Editing an antibody against a glutaredoxin domain

The target was a glutaredoxin domain-containing protein from a Chloroflexota bacterium.

Target sequence: MSKVLVYSTIDCGYSTKLMEELDSSGIDYEKINLSLYPKRWDEVTIHTDGQKISPVMINGDDVTIGYNGLGCVY

Starting antibody Fv: VH: QVQLVQSGAEVKKPGASVKVSCRASGYNIAKYGMHWVRQAPGQGLEWMGWSDPKEDNTNYTQKFQGRVTLTTDTSINTAYMELSRLRPDDTAVYYCARNLQESYDNLYFDPWGQGTLVTVSS VL: QSVLTQPPSASGSPGQSVTISCTGTSNDGGRNNYVSWYQHHPGKAPKLMIYEVSKRASGVPDRFSGSKSGNTASLTVSGLQAEDEADYYCNSLTKGDGLVFGGGTKLTVL

Structure prediction before any mutation:
């Protein structure tokens, strides 16, 4: 049904840790690699007051910024 | 049986353009990213770029910026790579390769087309 | 020149193990989690063997394995067979150029 979206970047250990946690929990999600798709940063920055931060997880209306409150800023 | 079948070999003169086709069967080309890779004689594999029809999104290595155009015609399930202003050192076998997964990750190449030899000589 | 360095050749006898290195995969921030390996027999299309460092592609026998340590990824081929004779390429992300292949390693089965 609705799919969890995870926005990630290639040099961000927090993005890696989030995805490892989701994988170990059996959660199905769609990966959006912002390093490969930089035009899609707009989908993140509308939630982060203009900040380019990774990772961001979107699950319906629920937006989680960072992994345990930590992320990579660009 | 997912397959990528490329157009036949081409012989071109320097300064010309070439357009290589890559016809997909067994899946919808609109759903997966497509990579293009070449191999010059006696050389290794060289990644040229990728195109994702889901997003009308393309990326090329800086070496090929301004000379390569990647397009997709979803009505005939076919991707194209056009390389302009050909030089003799563009002589190579050109491969298309599908992204392994339908994701916006585009990092791995499976399956590959059979390759298209492009020879550029005076 | 490739930013990923592989030895130009490797060899082993049937039944032995050979490890091919790929050095220059960047760093500590997760980029080295994007390594893949391709087998290329002359006259054929390349074939995906390993992705995400250590995951085998469909139909790839378990005698092919991948690993990483620091800036070096490795492909190990155990129980060498004649059909393993091919060129092997690593691939990974690099800063500024997206994806890049290593220079390739010609594996000879003696």
């Amino acid at each position: 049904m609705s799919k969890v979206l995870v926005y990630s970047t290639i040099d961000c250990g927090y993005s890696t840790k989030l995805m490892e946690e989701l994988d170990s929990s059996g959660i199905d999600y769609e990966k959006i690699n912002l390093s490969l798709y930089p035009k899609r940063w707009d989908e993140v920055t509308i939630h982060t007051d203009g900040q380019k931060i990774s990772p961001v997880m979107i699950n319906g209306d629920d937006v989680t910024i960072g992994y345990n409150g930590l992320g990579c800023v660009y | 049986q997912v397959q990528l079948v490329q157009s036949g070999a081409e012989v071109k003169k320097p300064g010309a353009s070439v357009k290589v086709s890559c016809r997909a069967s067994g899946y919808n080309i609109a759903k997966y990213g497509m990579h293009w890779v070449r191999q010059a004689p006696g050389q290794g594999l060289e990644w040229m770029g990728w195109s994702d029809p889901k997003e009308d999104n393309t990326n090329y290595t800086q070496k090929f910026q301004g000379r390569v155009t990647l397009t997709t015609d979803t009505s005939i399930n076919t991707a194209y790579m056009e390389l302009s202003r050909l030089r003799p050192d563009d002589t190579a076998v050109y491969y298309c390769a599908r992204n392994l997964q339908e994701s916006y990750d585009n990092l791995y190449f499976d399956p590959w087309g059979q390759g298209t030899l492009v020879t550029v000589s005076s | 020149q490739s930013v990923l360095t592989q030895p130009p050749s490797a060899s082993g006898s049937p039944g032995q193990s050979v490890t091919i290195s790929c050095t220059g995969t960047s760093n500590d921030g997760g980029r080295n989690n994007y390594v893949s390996w391709y087998q290329h027999h002359p006259g054929k299309a390349p074939k995906l063997m390993i992705y995400e460092v250590s995951k085998r592609a469909s139909g790839v026998p378990d005698r092919f394995s991948g690993s990483k340590s620091g800036n070096t990824a490795s492909l190990t081929v155990s129980g060498l067979q004649a059909e393993d004779e091919a060129d092997y390429y690593c691939n990974s992300l690099t800063k500024g150029d997206g994806l890049v292949f290593g220079g390739g390693t010609k594996l000879t089965v003696l």

Every structure and binding outcome here was computed, with no laboratory measurement behind it.

The first step was L:R31D in CDR-L1 (H: and L: mark the antibody's heavy and light chains, each numbered sequentially; target residues have no prefix). The starting design had no reliable pose, so the arginine's contacts were unknown. Against that design, predicted binding was stronger. The aspartate hydrogen-bonded to the backbone of G13, perhaps because it can accept a bond from a backbone amide, which an arginine side chain cannot. This design became the incumbent, the best so far and the base for further edits.

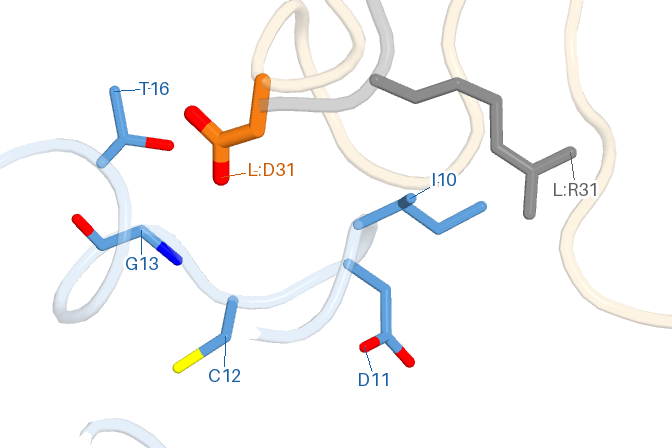
L:R31D, with the old side chain gray, the new one orange, and target residues I10, D11, C12, G13 and T16 blue. Throughout, dashed lines are the polar contacts of just the one model drawn; the text follows the consensus of the predictions, so the two can differ.

Next came H:L107I in CDR-H3, where the leucine rested against L36. The edit made predicted binding far weaker, and the antibody could no longer be placed with confidence. Isoleucine is equally large but branches closer to the backbone, so this hydrophobic contact probably depended on shape.

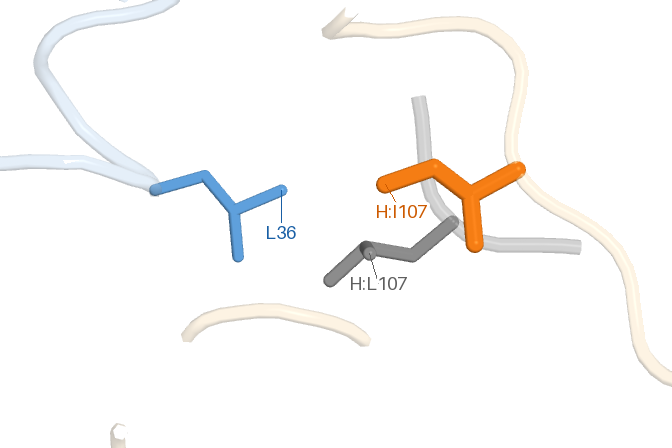
H:L107I beside target residue L36.

H:Y104R replaced a CDR-H3 tyrosine that lay against E30, I32 and Y37 and shared a backbone-to-backbone hydrogen bond with N33. What happened to predicted binding was that it fell sharply. No dependable pose emerged, but a flexible, charged side chain was plausibly a poor substitute for a broad ring.

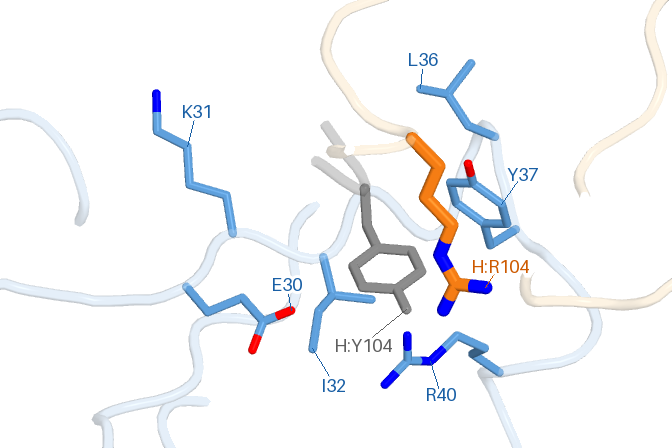
H:Y104R laid onto the earlier design's pose, among target residues E30, K31, I32, L36, Y37 and R40.

L:Y34I changed a CDR-L1 tyrosine that contacted I10 and hydrogen-bonded to N33. Compared with the incumbent, modelled binding was weaker, and the pose was uncertain. Isoleucine has neither the ring nor the hydroxyl, so it may have compromised both interactions.

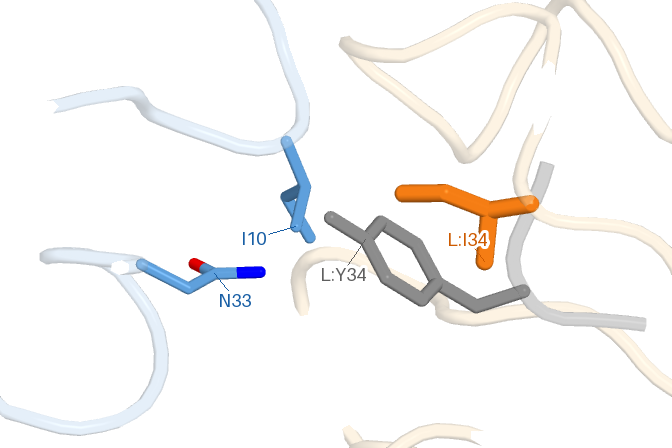
L:Y34I with target residues I10 and N33.

The following step paired L:Y34W with H:D52V in CDR-H2. The tyrosine touched I10 and N33, while the aspartate sat against Y37 and hydrogen-bonded to it. Together the edits made predicted binding far weaker, leaving no trustworthy pose. Valine's side chain cannot hydrogen-bond, and tryptophan may have been too bulky, but their effects could not be separated.

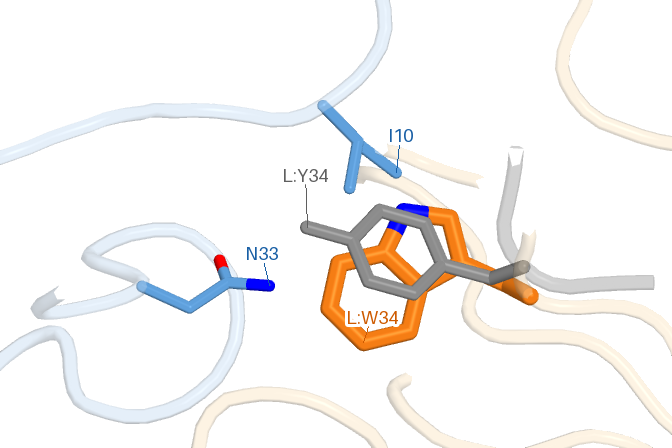
L:Y34W with target residues I10 and N33.

H:N57Q and L:G30V also came together. The CDR-H2 asparagine hydrogen-bonded to the backbone of L36 and leaned on Y37; the CDR-L1 glycine had no lasting target contact. With this pair, predicted binding went up. The glutamine only grazed L36, Y37 and P38, and the valine found no consistent partner, but nearby L:N32 gained hydrogen bonds to T16 and the backbone of I10. CDR-L1 may have settled differently, although neither edit could be credited alone. Both were carried forward.

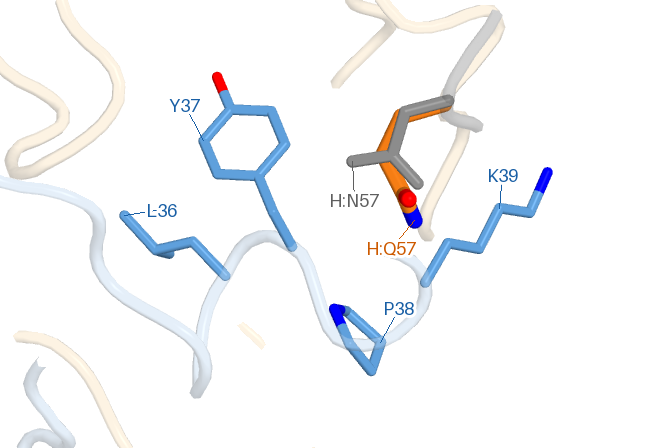
H:N57Q near target residues L36, Y37, P38 and K39.

L:N32S then shortened that CDR-L1 asparagine, which nestled against I10 as well as making those hydrogen bonds. Relative to the incumbent, computed binding was weaker. The serine held no stable contact, and L:N33 lost a hydrogen bond to E20. Serine was probably too short to bridge I10 and T16, and new contacts from L:D31 and L:K95 around I10 apparently did not compensate.

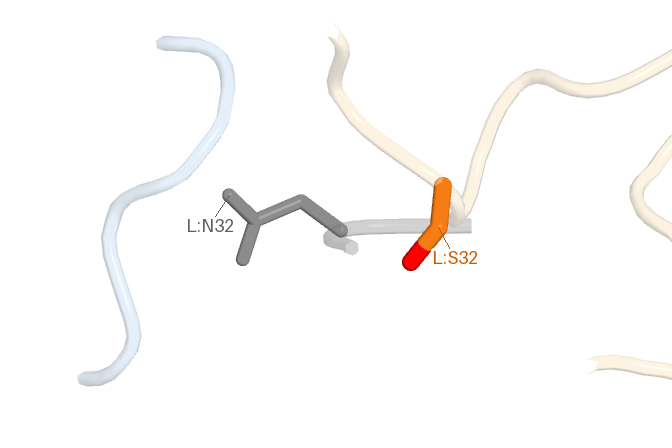
L:N32S, with the old binder laid onto the new pose and no target residue near enough to draw.

H:W50Y swapped a CDR-H2 tryptophan that pressed against Y37. It made modelled binding weaker. The tyrosine hydrogen-bonded to the backbone of L36 instead, while R40 gained contact with H:Y104 but lost its salt bridge to H:E55. The larger ring's contact and the salt bridge were likely worth more than their replacements.

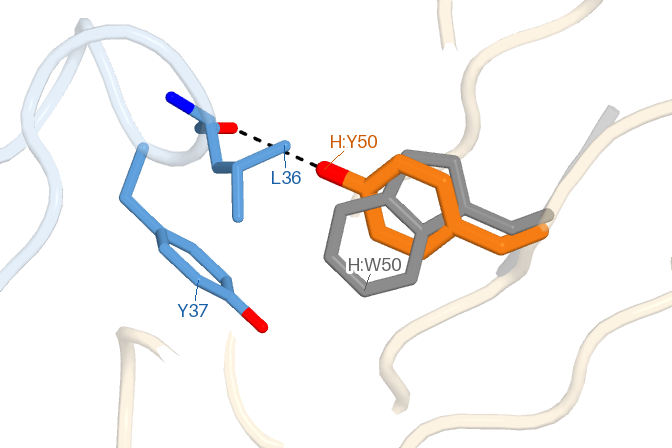
H:W50Y beside target residues L36 and Y37.

Another step combined H:Y104R with L:T94A in CDR-L3. The tyrosine now covered I32 and Y37 and kept its backbone bond to N33; the threonine merely brushed I10. Predicted binding went down. The arginine retained contact with I32 and Y37 and formed a salt bridge with E30, but the N33 bond was gone and its positive charge sat close to that of R40. Either could have cost binding, though the alanine, still brushing I10, may also have contributed.

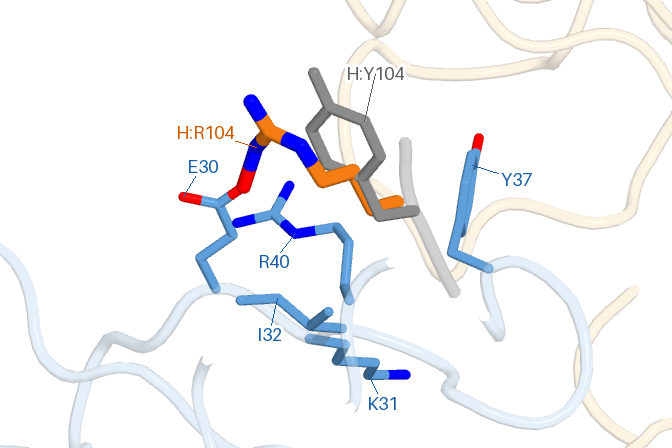
H:Y104R among target residues E30, K31, I32, Y37 and R40.

H:Y104S put a small residue in place of the same tyrosine, with its contacts to I32, N33 and Y37. Set against the incumbent, it was predicted to bind more weakly. Serine kept only the Y37 contact, while L:N27 gained a hydrogen bond to the backbone of D11. Taken with the arginine results, this suggested that the ring both supplied packing surface and positioned the backbone against N33.

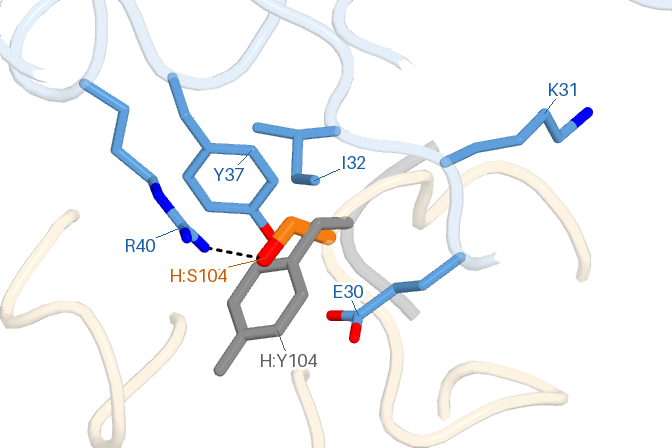
H:Y104S among target residues E30, K31, I32, Y37 and R40.

L:G29N added a side chain to a CDR-L1 glycine that lightly touched I10. This made computed binding far weaker. The asparagine had no persistent contact, L:N32 lost its bonds to I10 and T16, and L:N33 lost its bond to E20. Glycine permits tight turns and close approaches, and the loop may have relied on that freedom.

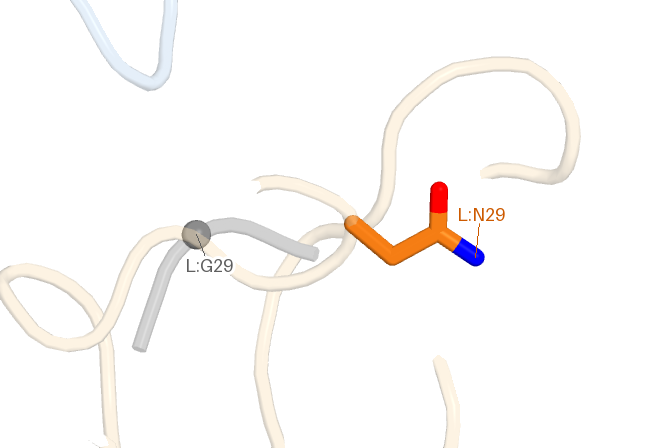
L:G29N, with the old binder laid onto the new pose and no target residue within drawing range.

L:G98L replaced a CDR-L3 glycine that had no regular contact with the target. What happened to modelled binding was that it rose. The leucine settled against L36, probably burying more of the hydrophobic side chain that H:L107 already touched. Elsewhere, L:S26 and L:D31 gained hydrogen bonds to D11, and the backbone of H:D56 gained one to K39. The bonds from L:N32 to I10 and T16 and from L:N33 to E20 disappeared, so that network was apparently replaceable. The edit joined the incumbent.

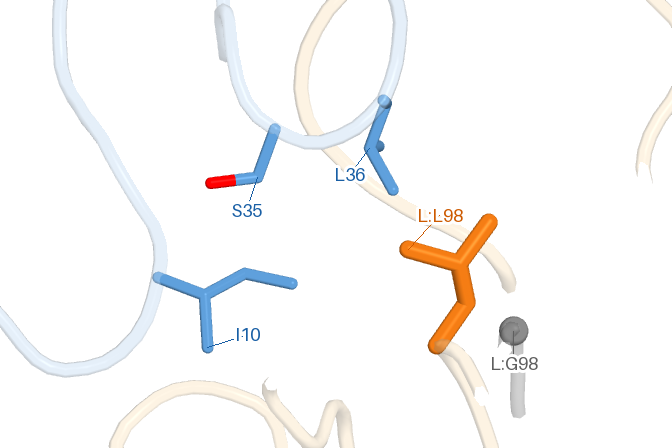
L:G98L with target residues I10, S35 and L36.

H:G33A added a methyl group to a CDR-H1 glycine with no sustained target contact. Versus the new incumbent, predicted binding was weaker. The alanine found no partner either, so the contacts did not explain the result.

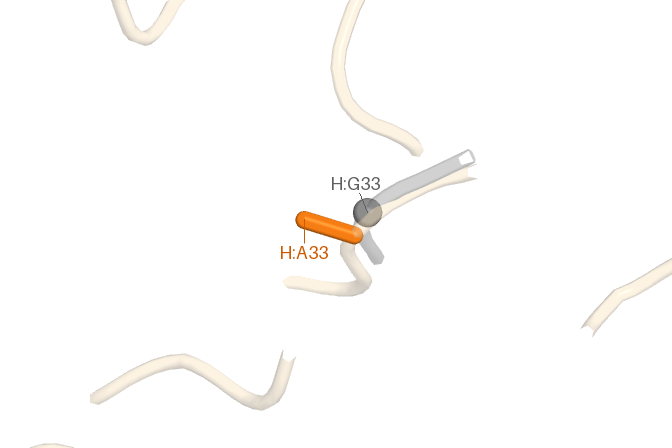
H:G33A, with no target residue close enough to show.

L:T94S removed a methyl group from the CDR-L3 threonine that skimmed I10. It made expected binding weaker. Serine skimmed I10 too, but the hydrogen bonds from L:S26 and L:D31 to D11 vanished, as did one from the backbone of H:S103 to Y37, while L:N32 regained its bonds to I10 and T16. Threonine's branch may have supported the surrounding loops.

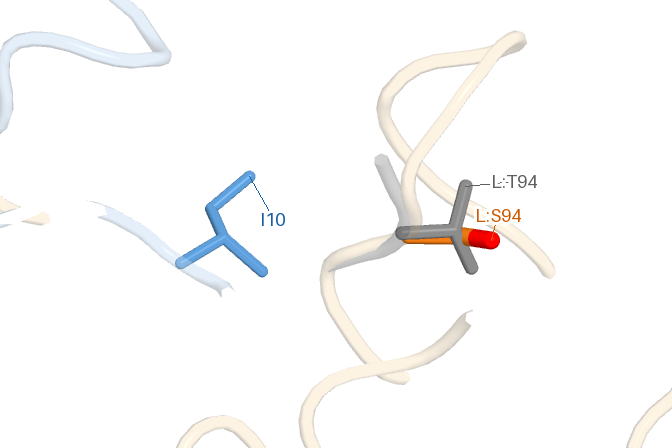
L:T94S beside target residue I10.

H:N28T altered a CDR-H1 asparagine that did not consistently reach the target. Predicted binding stayed about where it was, and the incumbent was retained. The threonine was similarly unengaged, as might be expected outside the interface.

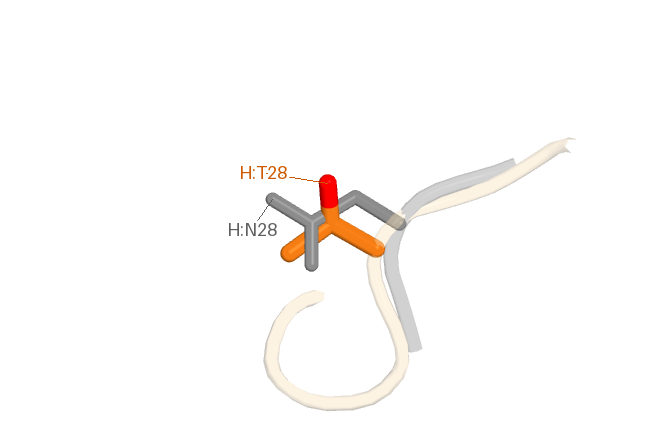
H:N28T, with no target residue near enough to appear.

L:L93F enlarged a CDR-L3 leucine that sat against I10. Next to the incumbent, modelled binding was weaker. Phenylalanine reached both I10 and L36, and L:N27 and L:N32 gained hydrogen bonds, but the same bonds to D11 and Y37 were lost as with L:T94S. The ring probably nudged the interface into a less favorable arrangement.

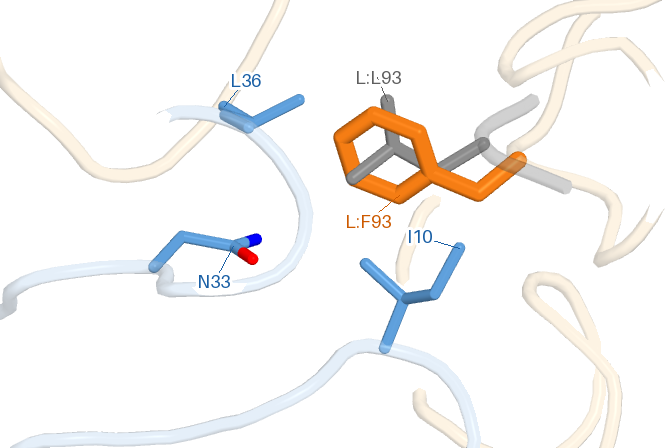
L:L93F with target residues I10, N33 and L36.

The best design overall carried L:R31D, H:N57Q, L:G30V and L:G98L. It was predicted to bind far better than the start, with moderate confidence in its modelled interface.

Final sequence: VH: QVQLVQSGAEVKKPGASVKVSCRASGYNIAKYGMHWVRQAPGQGLEWMGWSDPKEDQTNYTQKFQGRVTLTTDTSINTAYMELSRLRPDDTAVYYCARNLQESYDNLYFDPWGQGTLVTVSS VL: QSVLTQPPSASGSPGQSVTISCTGTSNDGVDNNYVSWYQHHPGKAPKLMIYEVSKRASGVPDRFSGSKSGNTASLTVSGLQAEDEADYYCNSLTKGDLLVFGGGTKLTVL

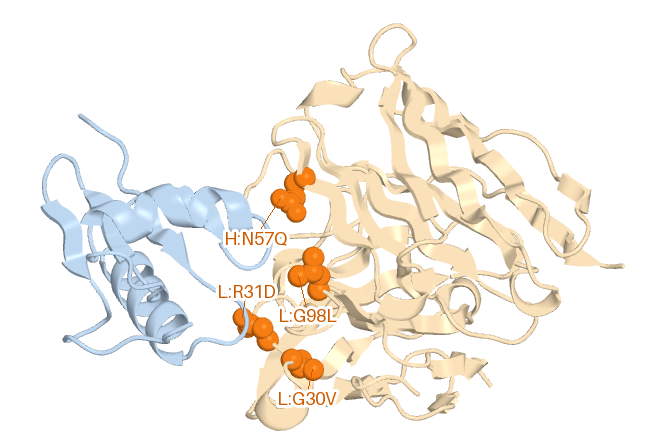
The whole final complex, with the target pale blue, the antibody pale orange and side chains that differ from the start as orange spheres.

For this target, the predictions favored closely fitted nonpolar contacts: leucines at H:107 and L:98 against L36, leucine at L:93 against I10, and the rings of H:W50 and H:Y104 around Y37. H:Y104 also covered I32 and paired with the backbone of N33. Polar partners surrounded these contacts, with L:S26, L:D31 and L:K95 at D11, L:N33 at T16, H:D52 and the backbone of H:S103 at Y37, and acidic H:D105 and L:E52 at K31.

The predictions argued against replacing the aromatic residues H:W50, H:Y104 and L:Y34 with those tried, moving the branch of H:L107, enlarging L:L93, or trimming L:N32 or L:T94. They also favored keeping glycine at L:29 and H:33, and adding hydrophobic bulk at L:98, where it could reach L36.